Mutations in a minibinder against a Eubacteriales phosphoesterase

Target sequence: MNVLVVSDTHGRIEPVVRYMLQNERLFDKVFHLGDHYKDALAIASATGREVIGIKGNCDPYADVSEDKLIDIEGKKILITHGHLYGVKYSLLRLHLHALENGLDMICFGHTHVATQTFEDGVMLFNPGSASEPRIGGYPSIGLVSISERGIFTTLIPLLQTQSSD

Starting binder sequence: QEEGLVTEEEAEELLERMEEVIREFPPQSPDFAEANREIMRGLLGDESPEQREKMRERLLALSPEDLEEVGEFMLNALEANIEFIREQLEQ

Backbone model:
Amino acid sequence: MNVLVVSDTHGRIEPVVRYMLQNERLFDKVFHLGDHYKDALAIASATGREVIGIKGNCDPYADVSEDKLIDIEGKKILITHGHLYGVKYSLLRLHLHALENGLDMICFGHTHVATQTFEDGVMLFNPGSASEPRIGGYPSIGLVSISERGIFTTLIPLLQTQSSD
Amino acid sequence: QEEGLVTEEEAEELLERMEEVIREFPPQSPDFAEANREIMRGLLGDESPEQREKMRERLLALSPEDLEEVGEFMLNALEANIEFIREQLEQ
């Protein structure tokens, strides 16, 4: 199963929508990791695709959970924005949480820094910010293969033109 | 002892093929060159020997059939990324 993983869109969804419409056959599911949950709804509306979303630190009052546990082909996937785990300081709390709960993967955002680490059988994956990368980075999203054979991740840079138009 | 698993040659062949696809994506502008580096980072890590070795170790743990499926996923994703970037820069 292939999953498109999107985070930290901050109201700018057009490059994500364009990628999704051009590559409809590359993914089966879409995760949105927050900031903002409304962007997950807007992406779903614009593409006709289901988007599984959570709230981030910028929308604490959105009527959706902060974390979701998802089973895909025998793999246990947590999606979280990550702000409640201190991911801007260290990934140690996420890593320990995954080990304690038998998770195969945690998808997280918040840092606006794309991250792929595989340690102790656990994948920690941040697709980066689709719109507001940290210095020296590009806007990005993730494409993830999840199956009984394992979890494999890729990052997709989103080139920004001079105008959002 | 591990005859049902991917050989070192098979894992290296997939990694080299991914690198070849990226090299055929010509840097015609600074934006293309930067995007090429980000595609490589997305597949193999920050182009560090350590990240390439970690990916190789994960590929070696697969069956040959599973390596084919993972390779197809990675190569298809890579080709789609390149085409998406090309179209954005031509607009």

All structures and binding effects described here are predicted by computation, not measured in the laboratory.

Trial 1. Summed up in a word, the predicted effect of L5E is neutral. Binder position 5 lies in the N-terminal loop, where neither leucine nor glutamate makes a steady contact with the target, so the new charge has no evident partner. Binder Gln88 stops packing on target Leu159 at no apparent cost. The starting sequence remains the working design.

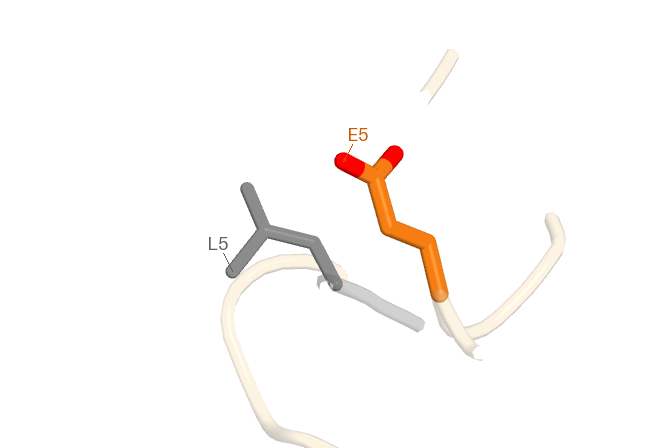
L5E, with no target residue near enough to draw; close-ups show old side chains in gray, new ones in orange and target residues in blue. These views use one predicted model apiece and draw its polar contacts as dashes; only those that persist from model to model count as bonds in the text.

Trial 2. Introducing D31L and L62F together gives much looser predicted binding. Beforehand, binder Asp31 in helix 2 only grazes target Tyr138, while Leu62, in the loop after helix 3, packs on target Phe152. The variant cannot be placed on the target reliably, so its contacts are unknown. A larger ring might crowd Phe152, but either mutation could be responsible, and neither is kept.

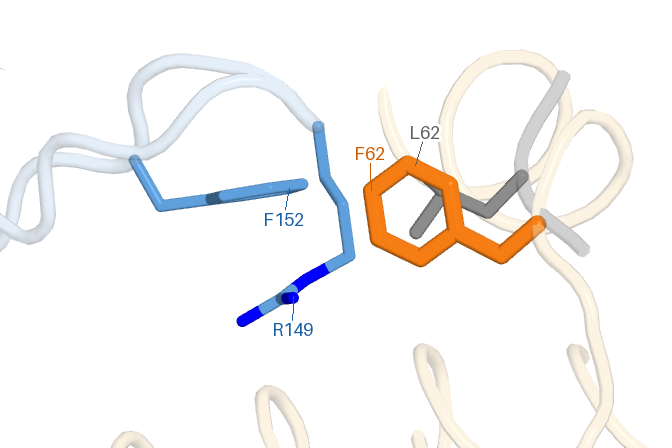
L62F, shown with target Arg149 and Phe152.

Trial 3. The variant carrying E38R and N76E is predicted to preserve affinity. In binder helix 2, Arg38 packs on target Tyr138 and Pro157 just as the glutamate does, suggesting that this contact depends little on charge. In helix 4, Glu76 rests on target Leu26, which the asparagine only brushes. Binder Gln51 and Lys54 gain hydrogen bonds to the backbone of target Phe118, without net benefit. The working design is unchanged.

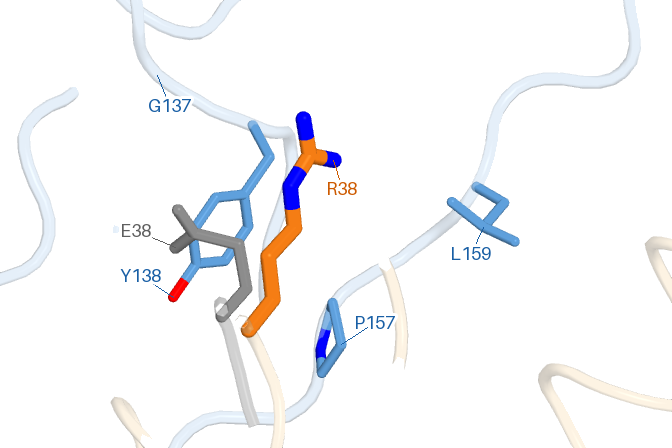
E38R, shown with target Gly137, Tyr138, Pro157 and Leu159.

Trial 4. The mutation modeled next is M74F, and it appears to enhance binding. Both the methionine and the phenylalanine pack from binder helix 4 onto Phe152, on a target strand. Since the partner stays the same, the gain plausibly comes from fit: a rigid aromatic ring may cover this hydrophobic surface better than a flexible chain. M74F enters the working design.

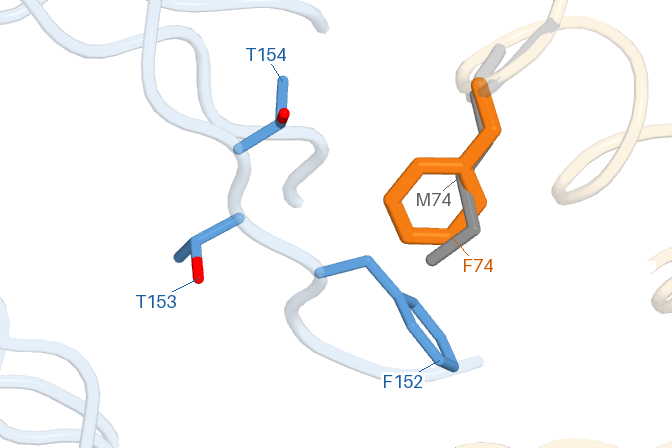
M74F, shown with target Phe152, Thr153 and Thr154.

Trial 5. In the presence of R41N and R58V, predicted binding is diminished. Binder Arg41 in helix 2 has only a marginal contact with target Gln116, and asparagine has no steady one. Arg58 in helix 3 does more, packing on target Phe118 and Phe152 and hydrogen bonding to the backbone of Ile151. The short, nonpolar valine retains only Phe152. Binder Met55 also loses Phe152, and Gly42 loses its hydrogen bonds to target Thr154 and Leu155. R58V is the likelier cause, though it is not tested alone. Both mutations are dropped.

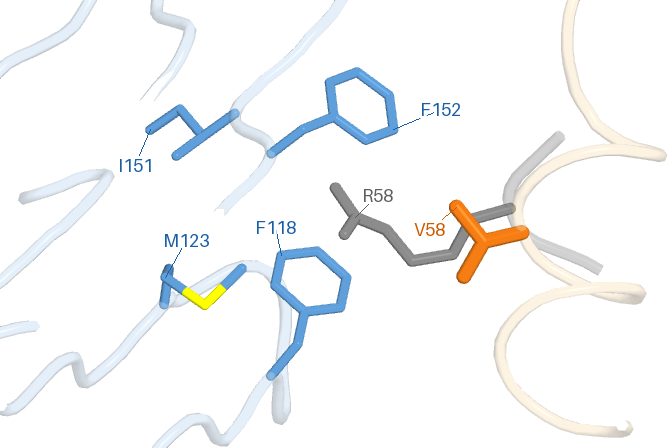
R58V, shown with target Phe118, Met123, Ile151 and Phe152.

Trial 6. For E38Y with Q88N, the computed consequence for complex formation is little difference. Binder Tyr38 gives up the glutamate's contact with target Pro157, but packs on Ala114, Gly137, Tyr138 and Ser140 and hydrogen bonds to the Tyr138 backbone. At the end of helix 4, Asn88 trades the glutamine's contacts with target Arg18 and Leu159 for backbone hydrogen bonds with Thr161. Binder Leu62 loses target Phe152. Gains and losses may cancel, and the pair is not retained.

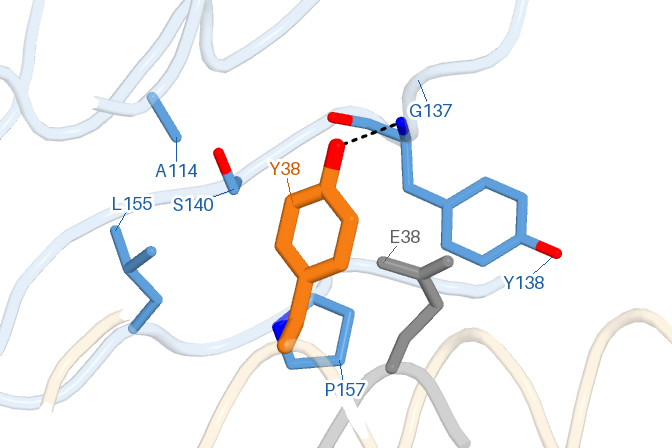
E38Y, shown with target Ala114, Gly137, Tyr138, Ser140, Leu155 and Pro157.

Trial 7. In a word, D46I is predicted to be neutral. Neither residue makes steady target contact from the binder loop between helices 2 and 3. Nearby, binder Leu43 gains backbone hydrogen bonds with target Gln116, Thr154 and Leu155, while Glu34 and Glu38 leave target Tyr138. Helix 2 thus seems able to sit in different ways with similar results. The working design keeps Asp46.

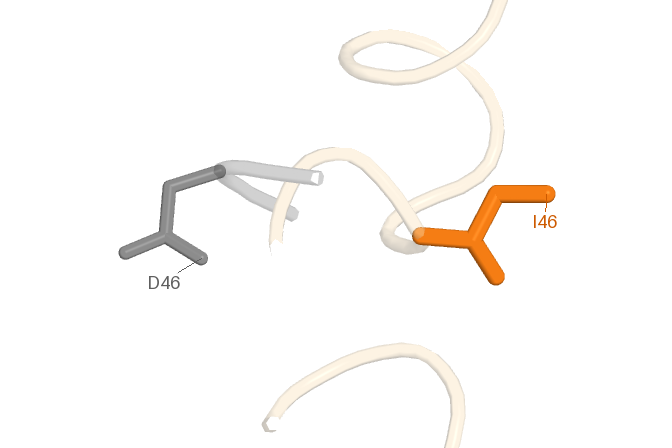
D46I, with the old binder laid onto the new pose and no target residue near enough to draw.

Trial 8. If we introduce N36L and R41E, both in binder helix 2, the prediction is much tighter binding. Leu36 just reaches target Thr154, whereas the asparagine has no steady contact, and Glu41 loses the arginine's slight contact with Gln116. These small changes do not explain the gain, but the pose also shifts. Binder Glu34 and Glu38 leave target Tyr138, Val6 packs there instead, and Leu5 meets target Gln160 and Gln162. The mutations may act indirectly by favoring this arrangement, and their contributions cannot be separated. Both join M74F in the working design.

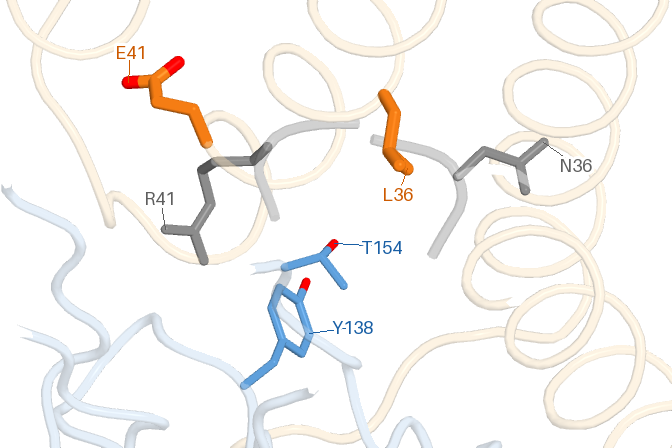
R41E and N36L, shown with target Tyr138 and Thr154.

Trial 9. The L44S and Q88W variant is predicted to lower affinity. In the shifted pose, binder Leu44 in helix 2 packs on target Tyr138, Ser140 and Leu155, whereas the small, polar serine only skims Ala114. Trp88 turns the glutamine's light contacts with target Leu159, Gln160 and Thr161 into packing, and hydrogen bonds to the Gln160 backbone. Losing the leucine's hydrophobic contact may outweigh these additions, although the tryptophan could also contribute to the decline. Neither is kept.

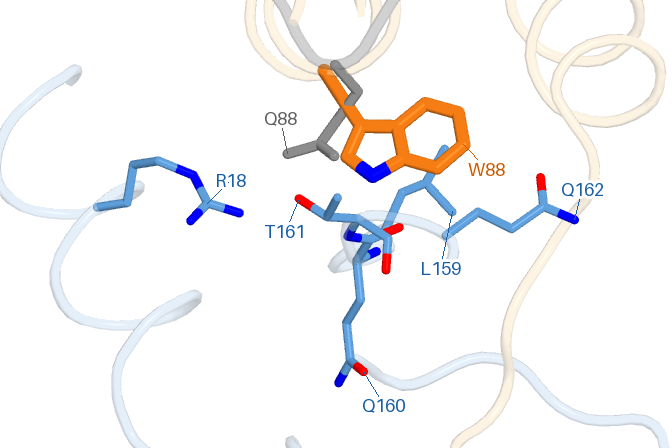
Q88W, shown with target Arg18, Leu159, Gln160, Thr161 and Gln162.

Trial 10. Modeled together, V6P and E47I appear to impair binding severely. Binder Val6 packs on target Tyr138, Leu159 and Thr161 and forms backbone hydrogen bonds with Gln160 and Gln162. Proline, which lacks an amide hydrogen and restricts the backbone, keeps none of these contacts. In the loop after helix 2, Ile47 loses the glutamate's faint contact with target Gln116. Binder Arg37 also loses hydrogen bonds to Gln116 and the Thr153 backbone. Either loop could be the source of the penalty, and the working design stands.

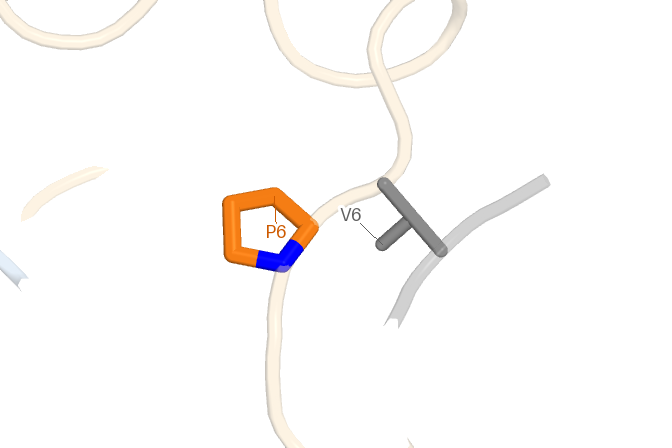
V6P, with the old binder laid onto the new pose and no target residue near enough to draw.

Trial 11. With G45R and Q51L present, predicted binding is greatly diminished. Binder Gln51 in helix 3 packs on target Thr117 and hydrogen bonds to Glu119 and the Phe118 backbone. Leucine packs on Gln116 and Thr117, but its side chain cannot form hydrogen bonds. Arg45 loses the glycine's slight contact with target Ala114 and may strain a loop that relies on glycine's flexibility. Both explanations are plausible, and both mutations are discarded.

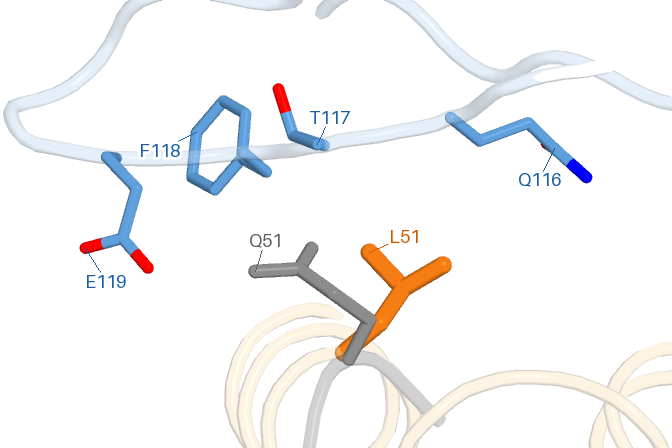
Q51L, shown with target Gln116, Thr117, Phe118 and Glu119.

Trial 12. The predicted consequence of I85M is a large loss in binding. Isoleucine and methionine both pack from binder helix 4 onto target Leu159, so the local contacts do not explain it. Farther away, binder Asp46 loses its packing on target Ala114 and its hydrogen bonds with Gln116. The branched isoleucine may help hold the binder in position in a way that the flexible methionine does not. Ile85 stays.

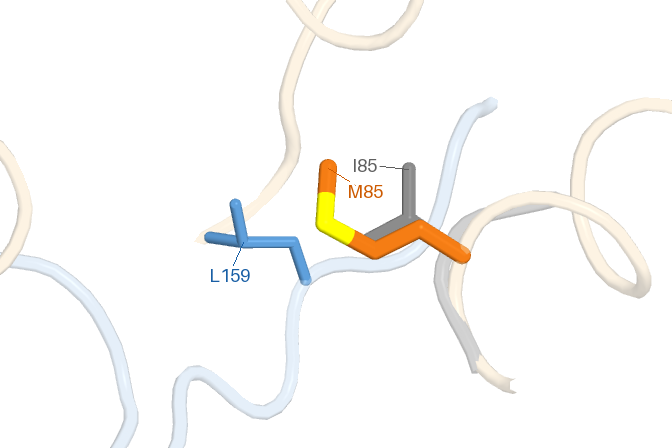
I85M, shown with target Leu159.

Trial 13. The one-word prediction for V6Q is neutral. Binder Gln6 loses all the valine's steady contacts with target Tyr138 and the C-terminal tail, and Leu5 leaves that tail too. Binder Arg37 rearranges against target Gln116, and Phe84 gains packing on target Gln22. The N-terminal contacts therefore seem dispensable, which suggests that the decline in trial 10 arises from proline itself or from E47I. V6Q is not adopted.

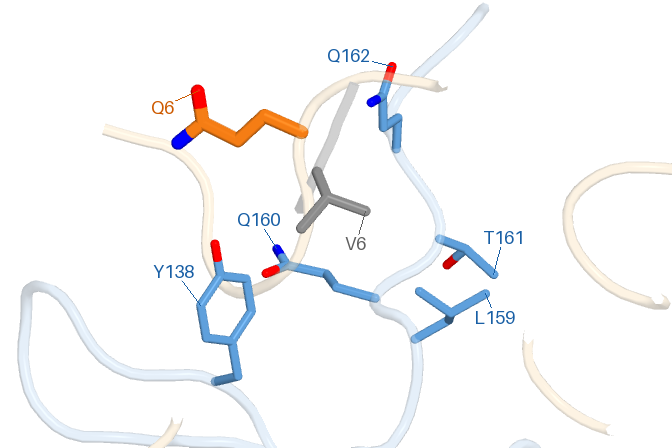
V6Q, shown with target Tyr138, Leu159, Gln160, Thr161 and Gln162.

Trial 14. Introducing F74R leaves predicted binding steady. In the current pose, binder Phe74 packs on target Thr154, and arginine replaces this with a hydrogen bond to the Thr153 backbone. Binder Arg37 loses its own bond to that backbone. A polar contact apparently can stand in for packing here, so the benefit in trial 4 does not imply that a ring is required. The working design retains Phe74.

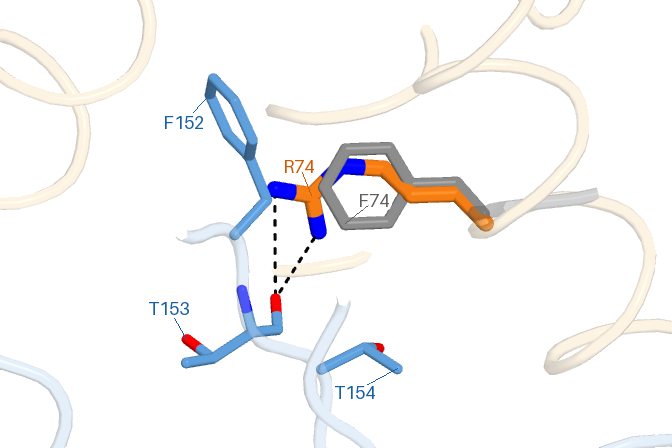
F74R, shown with target Phe152, Thr153 and Thr154.

Trial 15. Variant L5Y is classed by prediction as affinity-preserving. Binder Tyr5 keeps the leucine's packing on target Gln160 and Gln162, extends it to Thr161 and adds a hydrogen bond to Gln160. As with V6Q, contacts with this polar and probably mobile tail seem to count for little. The mutation is not carried forward.

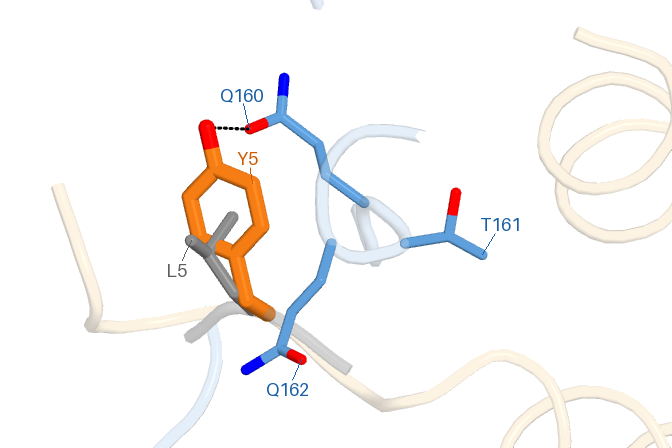
L5Y, shown with target Gln160, Thr161 and Gln162.

Trial 16. The pair modeled here is G4L with F73Y, and it appears to impair binding. In the binder's N-terminal loop, Leu4 packs on target Pro133 and Pro139, whereas the glycine only brushes Gly137, Tyr138, Pro139 and Gln160. In helix 4, Tyr73 keeps the phenylalanine's packing on target Leu143, Val144, Ser145, Phe152 and Thr154, loses Asn2, and hydrogen bonds to the backbones of Leu143, Phe152 and Thr154. Binder Leu43 and Asp46 lose target Pro157 and Ala114, respectively. Burying a hydroxyl may cost more than the new bonds return, or Leu4 may disturb the loop. Neither mutation is retained.

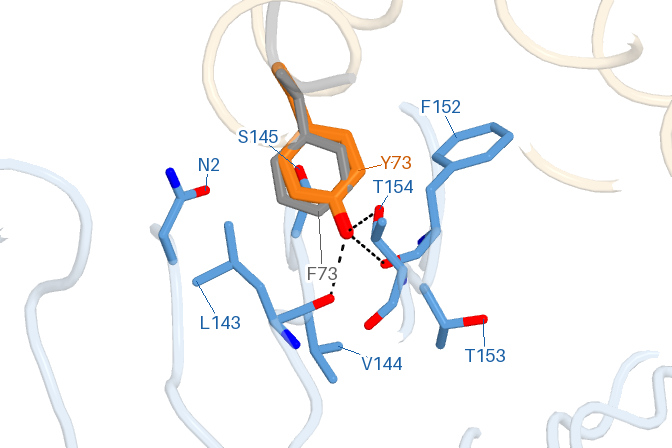
F73Y, shown with target Asn2, Leu143, Val144, Ser145, Phe152, Thr153 and Thr154.

The best design overall comes from trial 8 and carries N36L, R41E and M74F. It is predicted to bind much better than the starting design, with a confidently modeled interface.

Final binder sequence: QEEGLVTEEEAEELLERMEEVIREFPPQSPDFAEALREIMEGLLGDESPEQREKMRERLLALSPEDLEEVGEFFLNALEANIEFIREQLEQ

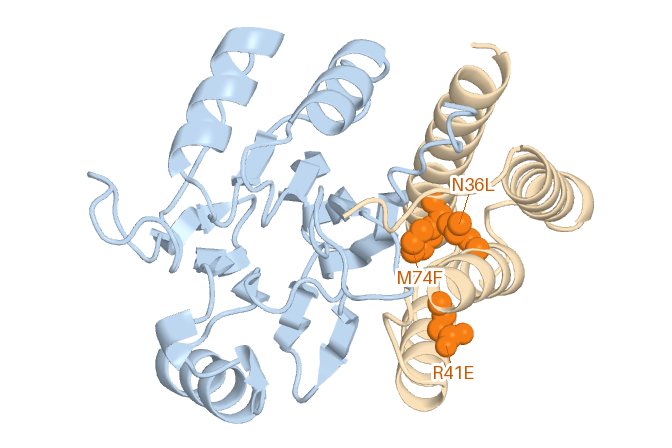
The final complex, with the target in pale blue, the binder in pale orange and the side chains that differ from the start as orange spheres.

The predictions favor hydrophobic coverage of the target's strands around Phe152. Binder Met55, Leu59, Leu62, Val70 and Phe73 gather on that residue, and Arg58 combines a long packing surface with a backbone hydrogen bond. Position 74 accepts phenylalanine or arginine in the final pose. Further nonpolar contacts come from binder Met40, Leu43 and Leu44 around target Tyr138, Leu155 and Pro157, and from Phe84 and Ile85 on target Tyr19, Leu158 and Leu159. Leu36 and Glu41 are favored as a pair, despite making little direct contact.

Along the polar edges, the favored design places binder Arg37, Asp46 and Gln51 in hydrogen bonds with the target strand from Gln116 to Glu119. It also pairs binder Lys54 with target Glu119, and binder Asp66 with target Arg149, in salt bridges. Added contacts with the target's C-terminal tail bring no clear predicted gain.

The clearest substitution to avoid is I85M. The predictions also argue, from paired mutations only, against shortening Arg58 or Leu44, making Gln51 nonpolar, enlarging Leu62, adding a hydroxyl to Phe73, or placing proline at position 6 or bulky residues at the loop glycines 4 and 45.